Fitting a minibinder to the nucleotidyltransferase domain-containing protein of Cyanophyceae

This site asks a binder to cover exposed aromatic and aliphatic side chains while accommodating the acidic groups beside them. Burying nonpolar surface is generally favorable, but taking water away from a carboxylate is costly unless a polar partner replaces it. The target is a nucleotidyltransferase domain-containing protein from Cyanophyceae, possibly a single domain of it, and the binder is a helical protein of 90 residues. All structures and outcomes here are computed predictions, untested by experiment.

Target sequence: MDDLKSFLPQILERLPYLRVLVLFGSRARGDNNLNSDWDLAVLYDQKLRQTYEQGGWDFVRGWVIFEQILQLPENKVDFVILNECSDLLAHVIARDGKLLYEQEPGEFEAFRKKSLKTDFELKQIEQQEKDFLELELQKW

Starting binder: DLKLKAIKKAARNFRKILEKDDDFDFDVNPKSKNIDFDEIESSDGDISSDELAELLSLFKKFLKYIVSASDSYVRTLLKAISAMEKELEQ

Computed backbone of the complex, before any changes:
Amino acid sequence: MDDLKSFLPQILERLPYLRVLVLFGSRARGDNNLNSDWDLAVLYDQKLRQTYEQGGWDFVRGWVIFEQILQLPENKVDFVILNECSDLLAHVIARDGKLLYEQEPGEFEAFRKKSLKTDFELKQIEQQEKDFLELELQKW
Amino acid sequence: DLKLKAIKKAARNFRKILEKDDDFDFDVNPKSKNIDFDEIESSDGDISSDELAELLSLFKKFLKYIVSASDSYVRTLLKAISAMEKELEQ
């Protein structure tokens, strides 16, 4: 029994803009131990999200809500927002992720089709992300 | 409300990046010796503008130093840095 699914009503009350919830990482692959992080990914309705997240520090709102509802320690949860994560991470989550919730049938499969990459594409993406980071850091 | 939580999450992501870098020795690297991640992660108090400016400078310094780290953790740090800069401009 996946205990995370039993918390969905409470999560959805506080996160009405949640469209997809995915477990990823070692717990989704099944190679975890008792001390492994909980790796959670969300896909949001971006327009509705903007009525709850106004900029600044709000980017962690969902992360904090999950920790509170699931009663997990802050150092045990990794949180990814699929709407804005890197293409490399989106690929890993599409490959290994286990669906916990979707608002409408097929939303996660559409994400997977959009996000899965070939080995050649992944090598190009790794270089593009490195180039992006170097440019962002130069602005400082 | 979310400010302290976000700062703690950013500090956690720094720790994660450093743990993945097998060549980085936090204890002997002189640029890293003044970071107490355990203190940041356990903090319950408000953060003053002076402390925020100090944290911002520290996060920027270390992120530039470890630029080759995982991009998944780095994007949270970039957002935290952007939020710190915006608040300090006020």

At the start, binder helix 1 lies across target W57, F59, V60, W63 and V64, pairing its basic side chains with nearby acids. Helix 5 shares this patch and, with helix 4 and the connecting loop, covers another around target F132, L133, L137 and W140. Each design is made from and compared with the working design, the best so far. Residues belong to the binder unless marked as the target's.

The first design makes the edit V67P in the loop before helix 5, where the valine rests against target L133 and L137. Predicted affinity is higher, and the edit is kept. The proline has no lasting contact, but Y73 gains a hydrogen bond to target D78 and L78 reaches target L133. Proline restricts the backbone, so it may favor a loop shape that seats helix 5 better.

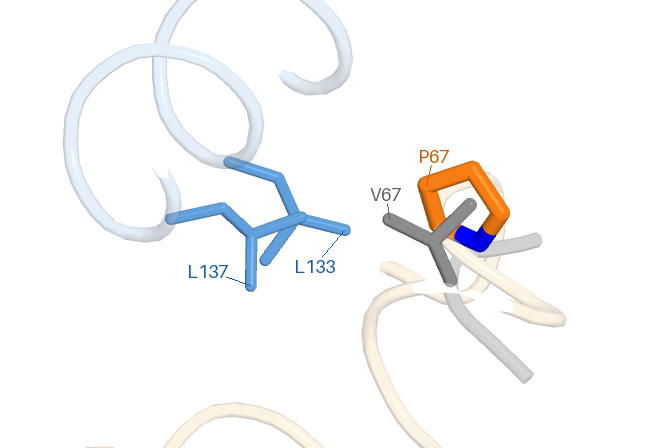
V67P beside target L133 and L137, with the old side chain gray, the new one orange and target residues blue. The close-ups each come from a single predicted structure, whose polar contacts are dashed; the text goes by what most predictions agree on, which may be fewer bonds.

Next comes A6V+K8R+E85D. In helix 1, A6 nestles against target W57, F59 and V60, and K8 grazes target E74 and N75; E85 in helix 5 grazes target W140. The modelled interface deteriorates sharply, and the binder cannot be placed reliably. Branched valine may be too large for the alanine's niche, though the edits cannot be separated.

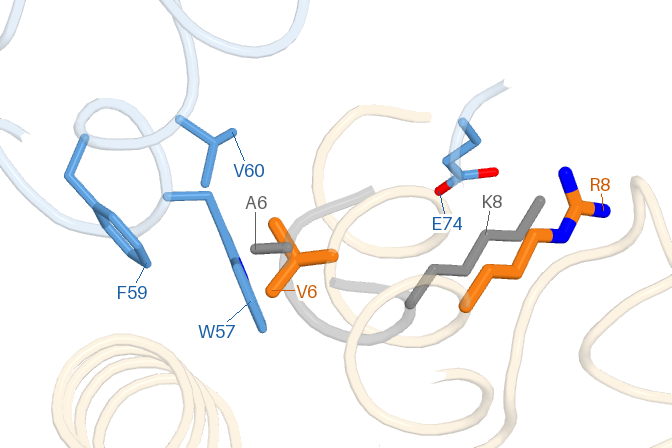
A6V and K8R with target W57, F59, V60 and E74.

K16E+K64A+A83L alters a helix 1 lysine paired with target D37, a helix 4 lysine touching target L137, and a helix 5 alanine against target G56 and W57. This is a poorer predicted binder. E16 hydrogen-bonds to target N75, A64 hardly reaches the target, and L83 adds target F59, which A6 loses. Both charge reversal near an acid and crowding of the aromatic patch are plausible causes.

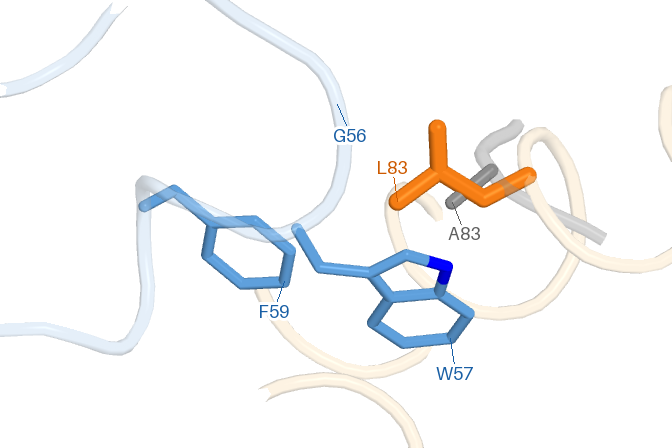
A83L with target G56, W57 and F59.

In K5R+K9R+A80M, the helix 1 lysines start out salt-bridged, K5 to target E74 and K9 to target E67, their stems lying along target V60, W63 and V64. A80 in helix 5 skims target W57 and F59. The combination is predicted to weaken binding. R5 bridges both glutamates, R9 turns to target D78, and M80 meets target W57. Meanwhile A6 loses target F59 and I7 loses target W57, suggesting that the new ion pairs do not repay the disturbed packing.

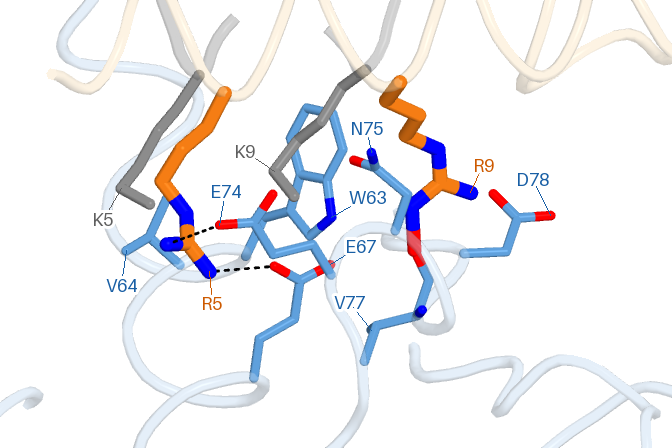
K9R and K5R with target W63, V64, E67, E74, N75, V77 and D78.

F37L changes a helix 3 residue that has no persistent contact with the target. The modelled interface improves, and the edit joins V67P in the working design. Leucine also stays off the target, but I66 now touches target L133 and A69 touches target F132. The effect is presumably indirect, perhaps through repacking within the binder.

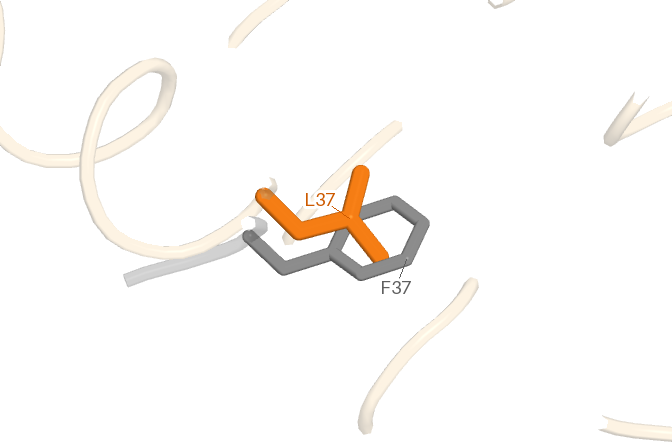
F37L, with no target residue near enough to draw.

The next design is R12T+L52A+L78V. R12 in helix 1 pairs with target D37 and D78, L52 in helix 4 brushes target W57, and L78 in helix 5 lies against target L133 and W140. Predicted affinity is much lower. T12 hydrogen-bonds to target N75, A52 is out of contact, and V78 trades target L133 for target E136. Lost salt bridges may matter, as may shortening leucines that could support both fold and interface.

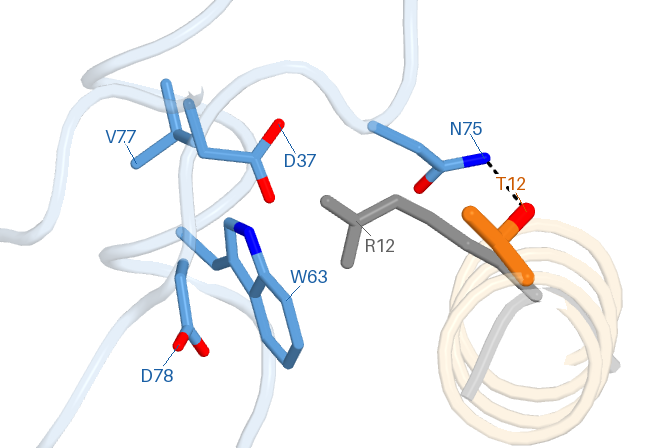
R12T with target D37, W63, N75, V77 and D78.

T76E replaces a helix 5 threonine in light contact with target F59 and W63. It is expected to reduce affinity greatly. The glutamate only skims target F59 and F79 and finds no salt bridge, while L2 and A6 lose some packing. The likely cost is an unpaired charge among aromatic rings.

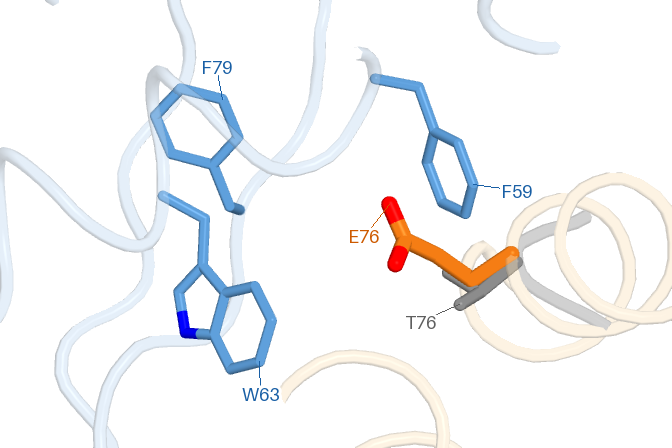
T76E with target F59, W63 and F79.

Further along helix 5, S82K replaces a serine that does not engage the target. Predicted affinity is essentially unchanged, so the serine stays. The lysine pairs with target E136 but also approaches target K139, and attraction and repulsion may cancel.

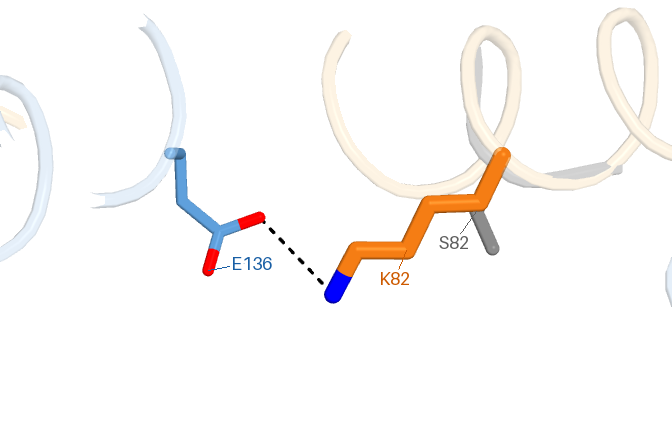
S82K with target E136.

K9H+R12S+S70Y changes K9, which touches target V60, W63 and E67, and R12, the partner of target D37 and D78. It also changes loop residue S70, which lies against target L88 and E129 and hydrogen-bonds through its backbone to target S86. The result is a far poorer predicted binder. H9 retains only target W63, S12 only target N75, and Y70 has no stable contact. Losing polar anchors in both helix and loop probably contributes.

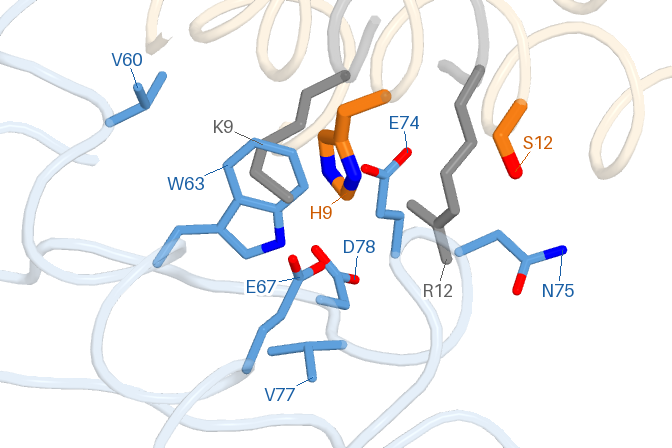
K9H and R12S with target V60, W63, E67, E74, N75, V77 and D78.

A80M now appears alone, replacing the alanine at the edge of target W57 and F59. The modelled interface deteriorates severely. Methionine presses on both rings, but A6 loses target F59 and K9 loses target V60. The longer side chain seems to make its own contacts by displacing helix 1.

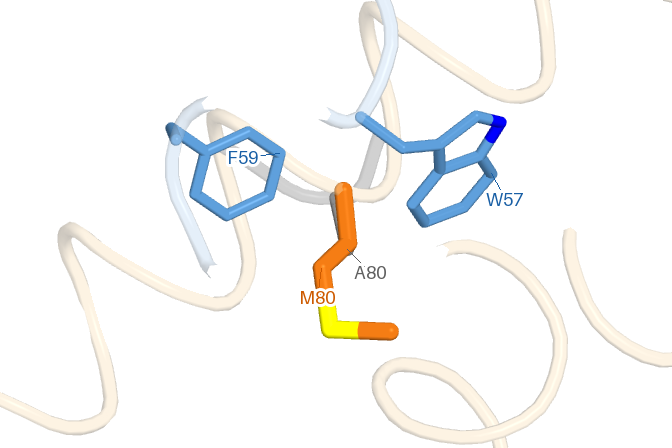
A80M with target W57 and F59.

K5E+R12N+N13V lies wholly in helix 1. K5 touches target V64 and pairs with target E74, R12 bridges target D37 and D78, and N13 grazes target W63. The set is predicted to strengthen binding, and all three edits are carried forward. E5 keeps target V64 but sits near the like charge of target E74, N12 rests on target N75, and V13 remains marginal. K16 gains a hydrogen bond to the backbone of target N75, and E87 settles against target W57. These contacts do not readily explain the gain, but the predictions evidently require neither K5 nor R12.

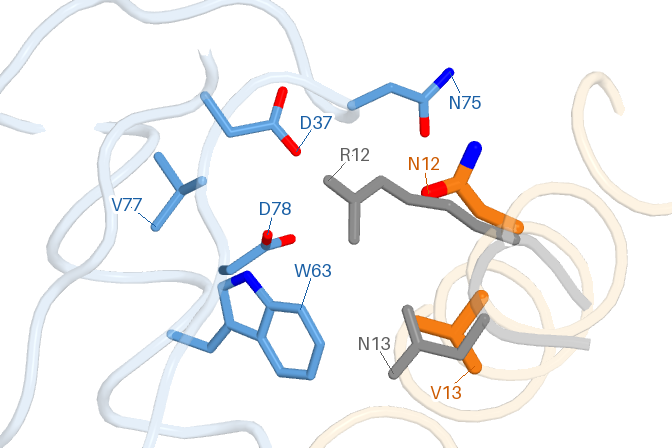
R12N and N13V with target D37, W63, N75, V77 and D78.

A69G+A80M+S82K changes the loop alanine lying on target F132 and L133, along with A80 beside the aromatic patch and the noncontacting S82. Predicted affinity is lower. G69 only brushes target L88 and E129, M80 meets target F59, and K82 pairs with target E136. Helix 1 again loses packing, as it does with A80M alone, so crowding is a likely contributor.

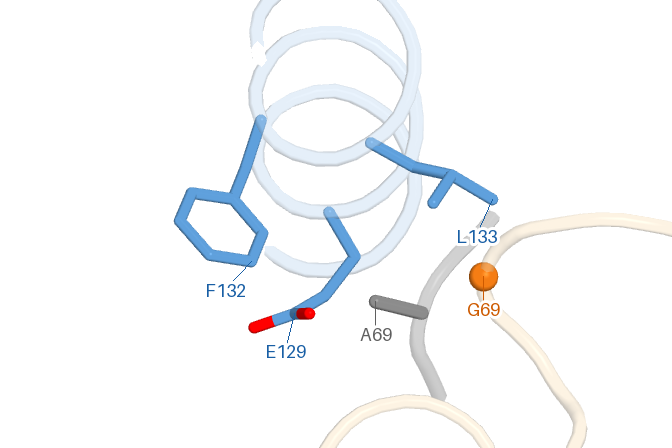
A69G with target E129, F132 and L133.

V28K puts a charge in helix 2, where the valine makes no sustained target contact. The modelled interface is about as good as before, and the edit is not kept. The lysine is also out of contact, which may explain the tolerance, although S68 and L78 lose some packing.

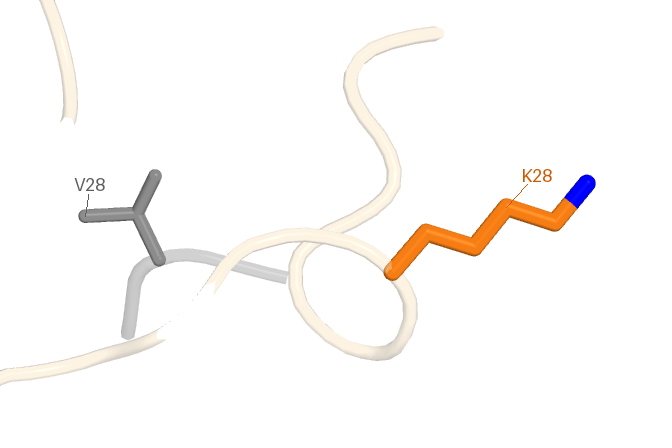
V28K, with the old binder overlaid on the new pose and no target residue near enough to draw.

V13W enlarges the helix 1 valine that just reaches target W63. This is predicted to weaken binding greatly. Tryptophan finds no steady partner, and in the loop I66 loses target L133 while S68 loses target E129 and K130. The bulky ring may shift the fold or its placement, but local contacts leave the cause unclear.

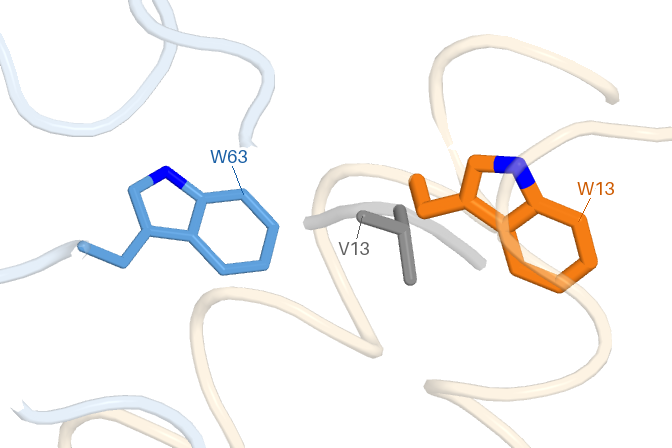
V13W with target W63.

I7L exchanges isomers at a helix 1 position resting on target W57. Predicted affinity holds level, and isoleucine is retained. Leucine covers the same ring, suggesting that nonpolar surface matters more here than the position of the branch.

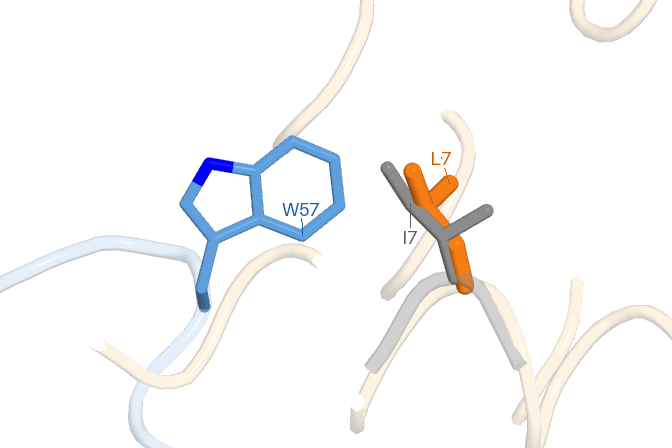
I7L with target W57.

I66G removes a loop side chain that leans on target L133. The design is a comparable predicted binder and is not adopted. Glycine makes no lasting contact, and S68 and A69 lose packing, but D71 gains a hydrogen bond to target S86. The loop appears able to adopt another, similarly favorable arrangement.

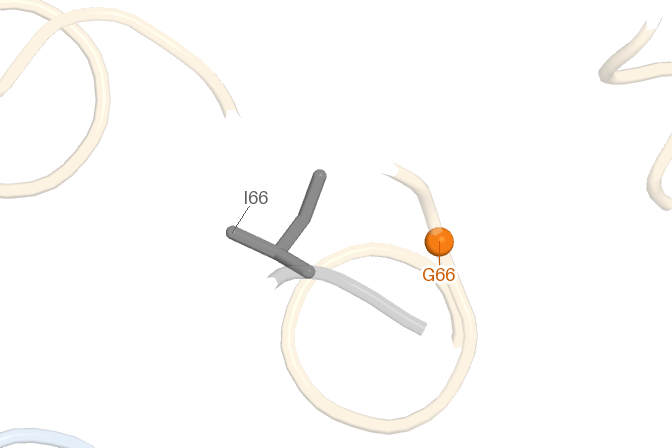
I66G, with the old binder superposed on the new pose and no target residue within drawing range.

A69G+A80M+M84I alters A69 on target F132 and L133, A80 beside target W57 and F59, and M84, which lies against target W57 from helix 5. These edits are expected to reduce affinity substantially. G69 loses contact, I84 scarcely reaches the tryptophan, and M80 takes up target F59 as A6 loses it. Thinner packing may compound the crowding suspected at position 80.

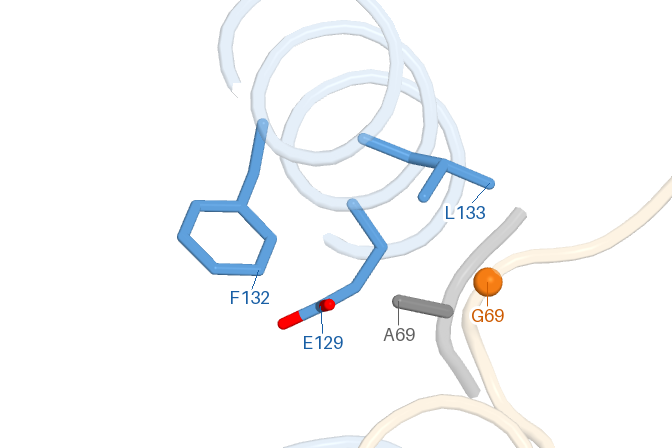
A69G shown with target E129, F132 and L133.

The best design overall is K5E+R12N+N13V+F37L+V67P. It is a far better predicted binder than the start, and its interface is modelled with confidence.

Final binder: DLKLEAIKKAANVFRKILEKDDDFDFDVNPKSKNIDLDEIESSDGDISSDELAELLSLFKKFLKYIPSASDSYVRTLLKAISAMEKELEQ

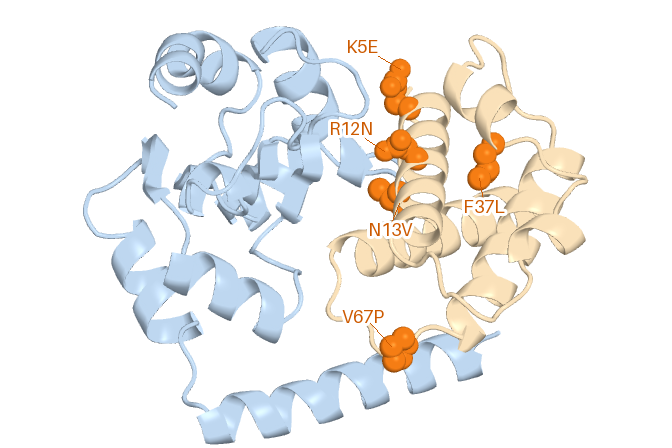
The whole final complex, with the target pale blue, the binder pale orange and side chains that differ from the start as orange spheres.

The predictions favor a close nonpolar fit around target W57, F59 and V60, supplied by L2, I7, M84 and the stems of K3 and K9, with small alanines at 6, 80 and 83. Position 7 accepts leucine as well as isoleucine. Loss of the contact between A6 and target F59 recurs among the poorer predicted binders. On the other patch, K60, L63, L78 and I81 cover target W140, while A69 meets target F132 and L133.

Around these patches, the favored design pairs K9 with target E67, K16 with target D37 and D78, R75 with target E129, and K79 with target E84, although none of these pairs is tested alone. Proline at 67 and leucine at 37 improve predicted binding without steady contacts of their own. The predictions argue against methionine at 80, tryptophan at 13 and glutamate at 76, and against assuming that an added salt bridge or a larger hydrophobic side chain will help.